Biochemist: The target is ThiS, a thiamine biosynthesis protein from an unclassified Rheinheimera: MHGHQIIELTVNQQPFVIEAKATVAALLTAWSGEPDGQLKVAVALNQQVLPRKKWSTQQLQHQDELLIFNLVAGG

The starting antibody Fv, numbered sequentially along each chain, is: VH: EVQLVESGGGLVQPGGSLRLSCAASEFTISEYMMSWVRQAPGKGLEWVSVISVDDLTAYADSVKGRFTISRDSSKNTLYLQMNSLRAEDTAVYYCARWGVEMTFAYWGQGTLVTVSS VL: DIQMTQPPSPLFASVGDRVTITCRASQSIGKFLAWYQQKPGKAPKLLIYKASTLQSGVPSRFSGSGSETEFTLTISSLQPDDFATYYCQQTYNAHATFGQGTKVEIK

The predicted pose of the binder on its target:
């Protein structure tokens, strides 16, 4: 049971699963398919804006709410 | 209570420049996403620009290349530098703080910019 | 940019009427939709976010519904304080486009 513990959270109001102790940076890479350093997004974790400098250290928890907010018009 | 106070509006000729300021109180401006939203007389709301907590910026197509959003954390103040002004830039300019679910929950009173010969 | 379309203004109504204001998005935006009320000379006031969640302090006669591309704001029984202009805004991305507004005027 201990090799691949999974947590469930929401990303942009949709369910998302990821390994326990994953960082926000890891989630952003999995979610976008691109390295997080190239993303032009703002991130809020549990209604608090999370600056980019914290993405690689902020761990996610079960039932977290993540909003990923695109700064570039996607059309 | 959270307050946003815009200033720097006025009358300016086409092609001119103007800098708007928005002084924030009861919160630290660098911790929030901030926007400028404008409203031409008798018209609807138009988003102008945003600055993220990481200083990433975005602009409406109508102002891109002419307007620059910035902030000075030491003065707790947001700015909008407006260059190459046109008559269609005439509007009340609001400073707004992004809130829950990426909404505009807090607004200033607005400052009027009139671009006229 | 995501375009937000509201019906032509004004919408004439009487106190006590049920008023429905619609908003259409040019692409699916899920439930990333907010409604604002604005009175002359005042800044807009947030009424509803996430399409249907009532902002704190907003009277319960206001409600929102819809998802994807079609949204409605409903005032169940119009009060004198409700004569104002109503804007929808997509909250899907940072290019926070608004509808053109729907003004509710006394009939």

Structural biologist: All structures and binding effects here are computed, not measured.

Biochemist: The first round combines VH Glu31→Leu and Leu56→Asp with VL Thr91→Leu and Asn93→Leu. Is that favourable?

Structural biologist: Leu56, in CDR-H2, packs against target Lys40 and Leu71; the others only graze the target. The prediction is strongly unfavourable, with no reliable pose. Putting a charge beside Leu71 may hurt, but no mutation is isolated.

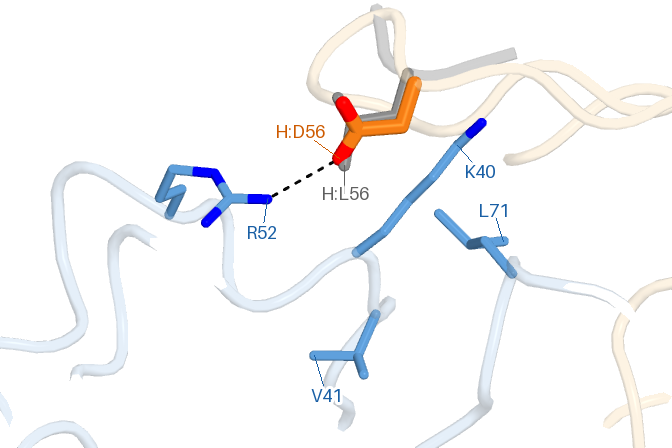
VH Leu56→Asp near target Lys40 and Leu71, with the old side chain gray, the new one orange and target residues blue. Throughout, dashed lines are the polar contacts of just the one model drawn; the discussion ignores those that don't recur across predictions.

Biochemist: Does VL Ala94→Tyr reduce affinity?

Structural biologist: This CDR-L3 alanine sits against target Phe69 and Leu71, backbone hydrogen-bonded to Asn70. Yes, predicted affinity falls sharply. No dependable pose emerges, probably because a ring cannot fit where the backbones meet.

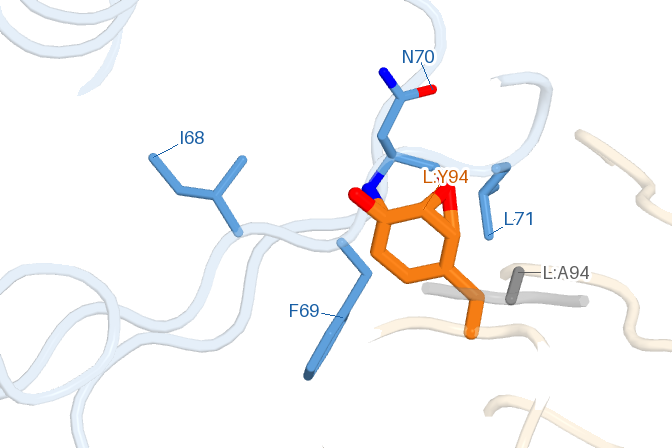
VL Ala94→Tyr beside target Phe69, Asn70 and Leu71.

Biochemist: How does VL Ala94→Thr change binding?

Structural biologist: It replaces that same alanine, and greatly erodes predicted binding. Threonine hydrogen-bonds to the target backbone at Asn70 and Leu71 and still packs on Leu71, but loses Phe69, which VL Phe32 now touches. Even a small branch seems to disturb the fit.

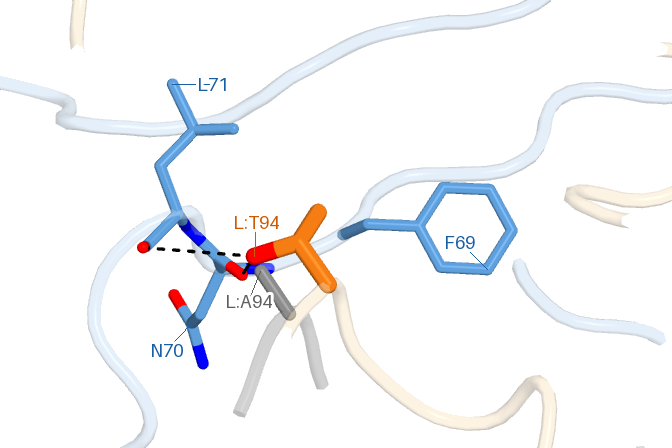
VL Ala94→Thr beside target Phe69, Asn70 and Leu71.

Biochemist: Is VL Lys31→Ser favourable?

Structural biologist: This CDR-L1 lysine just brushes target Gln13. The change is predicted to be neutral, so the parent stays. Serine brushes Gln13 too, suggesting the side chain contributes little.

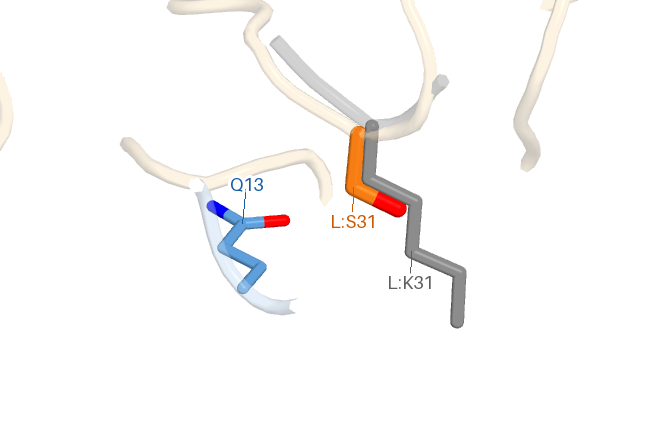
VL Lys31→Ser near target Gln13.

Biochemist: Do VH Leu56→Met and Met102→Tyr with VL Phe32→Tyr reduce affinity?

Structural biologist: Leu56 contacts target Lys40 and Leu71, Met102 in CDR-H3 contacts Phe69, and Phe32 contacts Asn12, Gln13 and Leu67. Yes, predicted affinity drops. Met56 adds target Arg52, and Tyr102 adds packing and a hydrogen bond to Leu67's backbone, but Tyr32 keeps only Gln13. That loss may outweigh the gains.

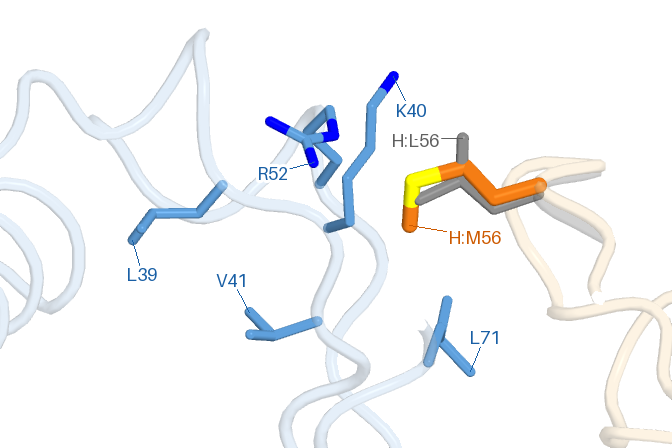
VH Leu56→Met near target Lys40, Arg52 and Leu71.

Biochemist: What do VH Val100→Gln and Met102→Leu with VL Ala94→Pro do?

Structural biologist: Val100 skims target Gln47, Met102 rests on Phe69, and Ala94 bonds to Asn70's backbone. Together they erode modelled binding. Gln100 and Leu102 keep similar contacts. Proline still packs but, lacking an amide hydrogen, loses the backbone bond, a plausible cause. Contacts elsewhere with target Asn12, Ala42 and Ala73 also vanish.

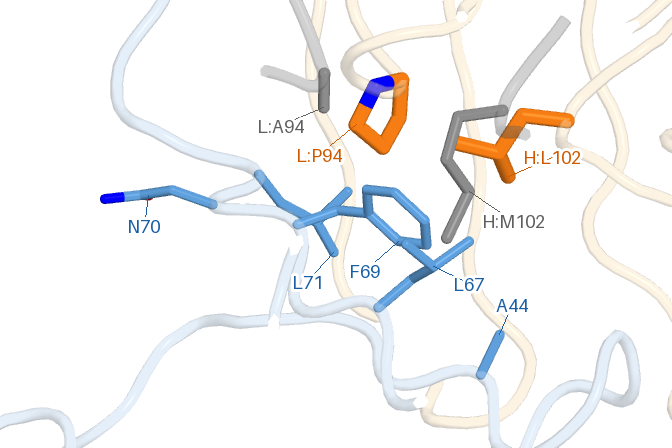
VL Ala94→Pro and VH Met102→Leu near target Phe69, Asn70 and Leu71.

Biochemist: Are VH Val50→Ile and Ala58→Arg with VL Phe32→Tyr favourable?

Structural biologist: Both VH residues lie at the fringe of target Leu71, while Phe32 covers Asn12, Gln13 and Leu67. They are predicted to be very unfavourable, leaving no credible pose. Crowding near Leu71 or the added hydroxyl could be responsible.

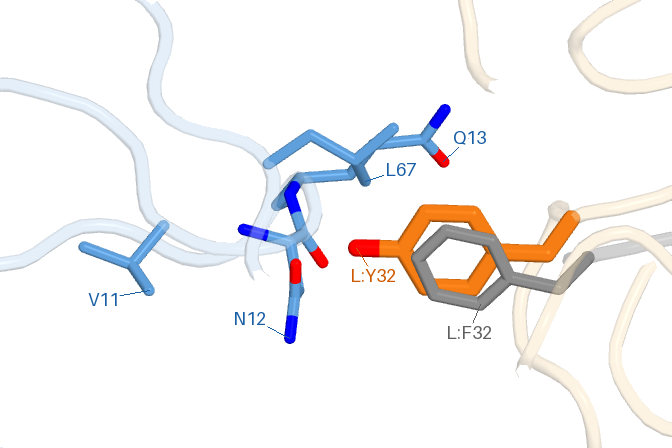
VL Phe32→Tyr near target Asn12, Gln13 and Leu67.

Biochemist: Does VH Met102→Trp reduce affinity?

Structural biologist: The methionine packs only on target Phe69. No, predicted affinity rises, and this becomes the parent. Tryptophan spreads across target Ala42, Val43, Ala44, Leu67 and Phe69. Its broad ring probably covers a hydrophobic strand surface where the small alanines leave room.

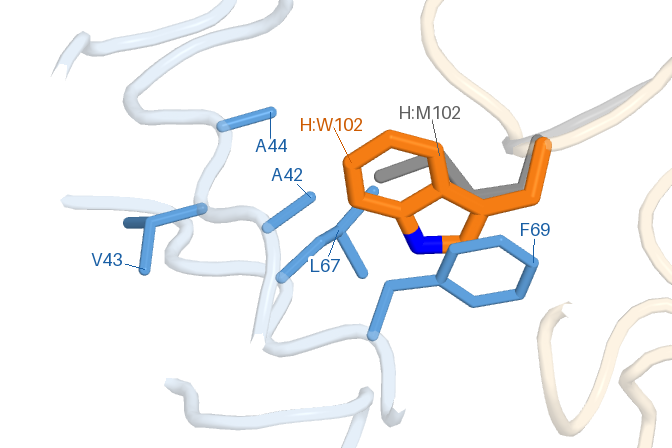
VH Met102→Trp against target Ala42, Val43, Ala44, Leu67 and Phe69.

Biochemist: How do VH Thr57→Asn and Trp98→Phe with VL Thr91→Asp change binding?

Structural biologist: Thr57 has no lasting contact, Trp98 in CDR-H3 leans on target Phe69, and Thr91 grazes it. They boost predicted binding and all carry forward. Their contacts are unchanged, so these don't explain the gain.

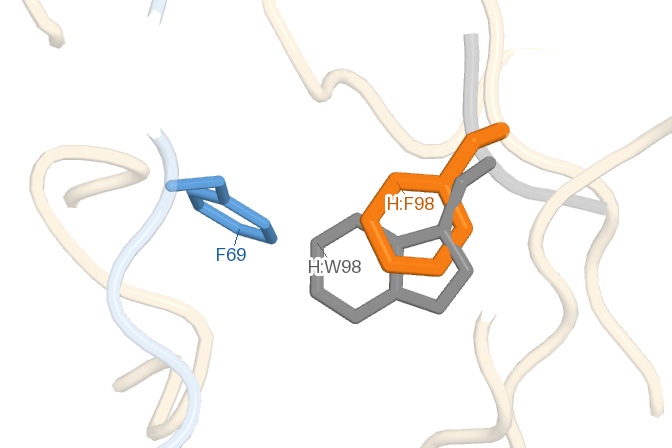
VH Trp98→Phe beside target Phe69.

Biochemist: Are VH Ser52→Asp, Val100→Leu and Glu101→Gln with VL Asp91→Thr favourable?

Structural biologist: In this parent, Ser52 skims target Leu71, Val100 packs on Gln47, Glu101 hydrogen-bonds to Gln13 and Gln47, and Asp91 grazes Phe69. Yes, the prediction is favourable, giving a new parent. Asp52 packs on Leu71, Leu100 keeps Gln47, Thr91 still grazes Phe69, and Gln101 bonds to Gln13 and Glu65. A neutral amide should suit Glu65 better than another acid, though the credit is shared.

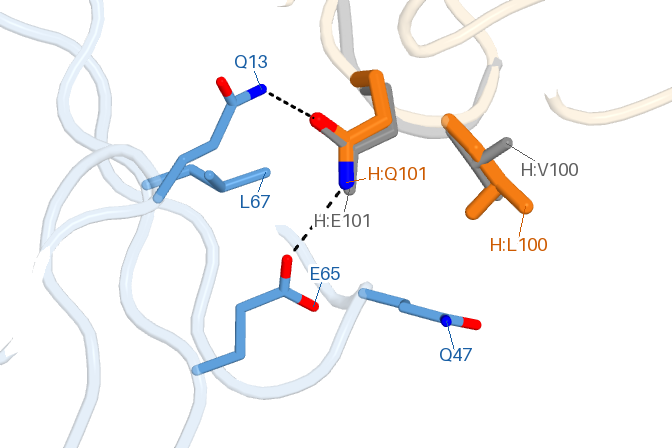
VH Glu101→Gln and Val100→Leu near target Gln13, Gln47 and Glu65.

Biochemist: Does reverting VH Asn57→Thr reduce affinity?

Structural biologist: The asparagine makes no steady target contact. No, predicted affinity stays about level, and Asn57 remains. Threonine makes none either, so this position probably contributed little earlier.

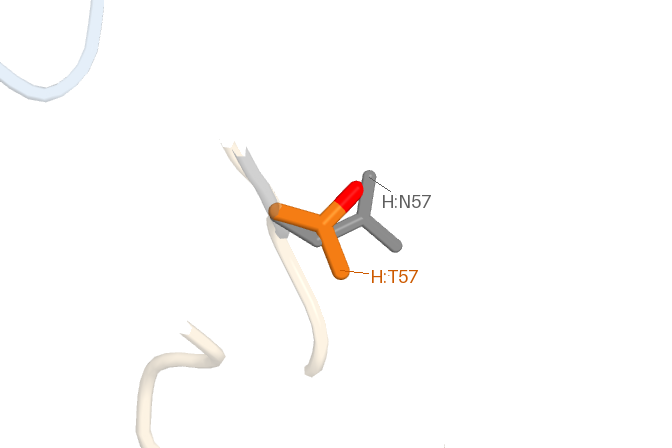
VH Asn57→Thr, with no target residue close enough to draw.

Biochemist: What does VH Phe98→Tyr do?

Structural biologist: The phenylalanine lies against target Phe69. Computed binding hardly moves, so the parent stands. Tyrosine packs there too, its hydroxyl apparently adding nothing.

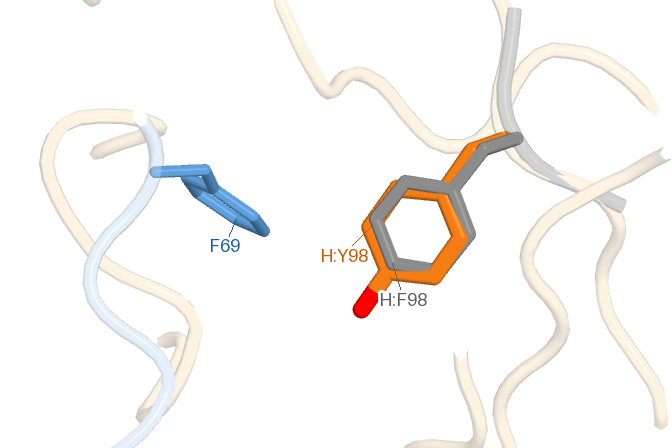
VH Phe98→Tyr beside target Phe69.

Biochemist: Is VH Val53→Met favourable?

Structural biologist: This CDR-H2 valine nestles against target Val49 and Pro51. No, it is predicted to be unfavourable. Methionine touches the same residues, so contacts don't explain it; perhaps a compact, less flexible side chain fits better.

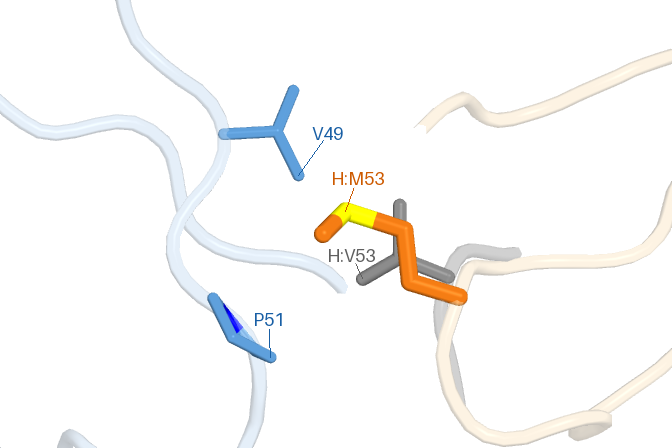
VH Val53→Met beside target Val49 and Pro51.

Biochemist: Do VH Leu56→Ser and Trp102→Leu with VL Phe32→Tyr and Ala94→Leu reduce affinity?

Structural biologist: Leu56 and Ala94 flank target Leu71, Trp102 covers the strand surface, and Phe32 meets Asn12, Gln13 and Leu67. Yes, predicted affinity falls steeply, with no trustworthy pose. Lost hydrophobic cover and crowding at VL 94 may both contribute.

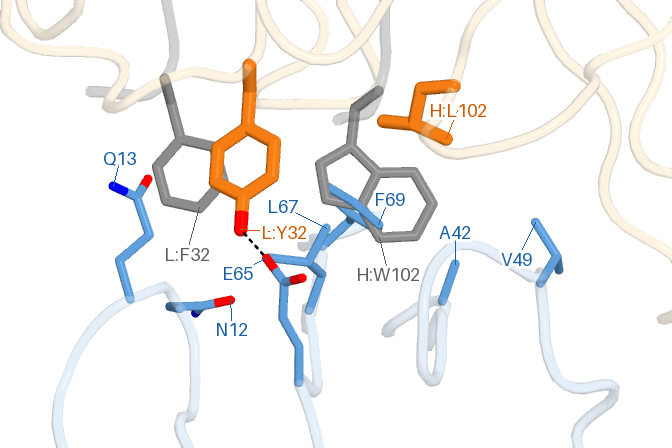
VH Trp102→Leu and VL Phe32→Tyr near target Gln13, Ala42, Leu67 and Phe69.

Biochemist: How do VH Phe98→Tyr and Leu100→Pro with VL Thr91→Leu and Tyr92→Phe change binding?

Structural biologist: Phe98 packs on target Phe69, both VL residues graze it, and Leu100 rests on Gln47. They erode predicted binding. The Phe69 contacts persist, but Pro100 leaves Gln47, and target Gln13 loses its hydrogen bonds with VH Gln101 and VL Lys31. Since Tyr98 alone is neutral, I suspect proline reshapes CDR-H3, without excluding the VL mutations.

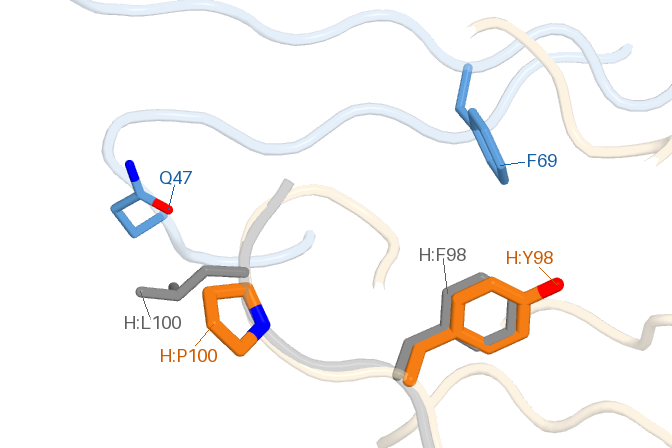
VH Phe98→Tyr and Leu100→Pro near target Gln47 and Phe69.

Biochemist: Are VH Trp102→Leu with VL Phe32→Tyr and Thr91→Val favourable?

Structural biologist: Trp102 spans the target patch around Ala42 and Phe69, Phe32 adjoins it at Leu67, and Thr91 brushes Phe69. The prediction is strongly unfavourable, with no convincing pose. Leucine probably covers too little, although the other mutations may share the blame.

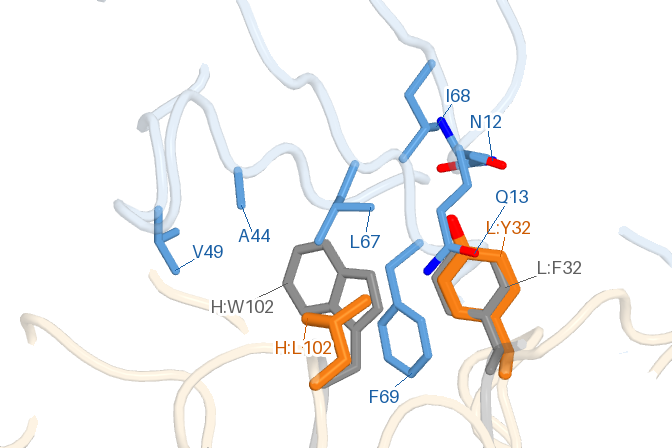
VH Trp102→Leu and VL Phe32→Tyr near target Asn12, Ala44, Leu67 and Phe69.

Biochemist: Which design is best overall?

Structural biologist: The parent from round ten, with a confidently modelled interface and far better predicted binding than the start. It carries VH Ser52→Asp, Thr57→Asn, Trp98→Phe, Val100→Leu, Glu101→Gln and Met102→Trp, with the original VL: VH: EVQLVESGGGLVQPGGSLRLSCAASEFTISEYMMSWVRQAPGKGLEWVSVIDVDDLNAYADSVKGRFTISRDSSKNTLYLQMNSLRAEDTAVYYCARFGLQWTFAYWGQGTLVTVSS VL: DIQMTQPPSPLFASVGDRVTITCRASQSIGKFLAWYQQKPGKAPKLLIYKASTLQSGVPSRFSGSGSETEFTLTISSLQPDDFATYYCQQTYNAHATFGQGTKVEIK

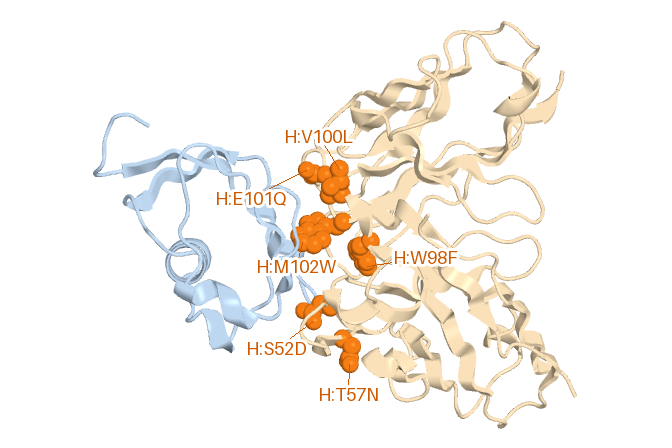
The final complex, with the target pale blue, the binder pale orange and side chains that differ from the start as orange spheres.

Biochemist: What does this target want from a binder?

Structural biologist: The predictions favour hydrophobic cover around target Phe69 and Leu71. Tryptophan at VH 102 is the clearest single gain, supported by VH Met33 and phenylalanine or tyrosine at VH 98. They favour alanine at VL 94, where the backbones meet, and compact valine at VH 53.

With less certainty, they favour leucine at VH 56 and 100 and phenylalanine at VL 32. At the polar edge, the best model has VH Gln101 bonding to target Gln13 and Glu65, VL Lys50 forming a salt bridge with Glu65, and VH Asp54 bonding to Arg52's backbone. VH 57 and the VL 31 side chain seem tolerant.

They argue against enlarging VL 94 or putting methionine at VH 53. Leucine at VH 102, tyrosine at VL 32 and proline in either CDR3 also look risky, though these appear only alongside other mutations.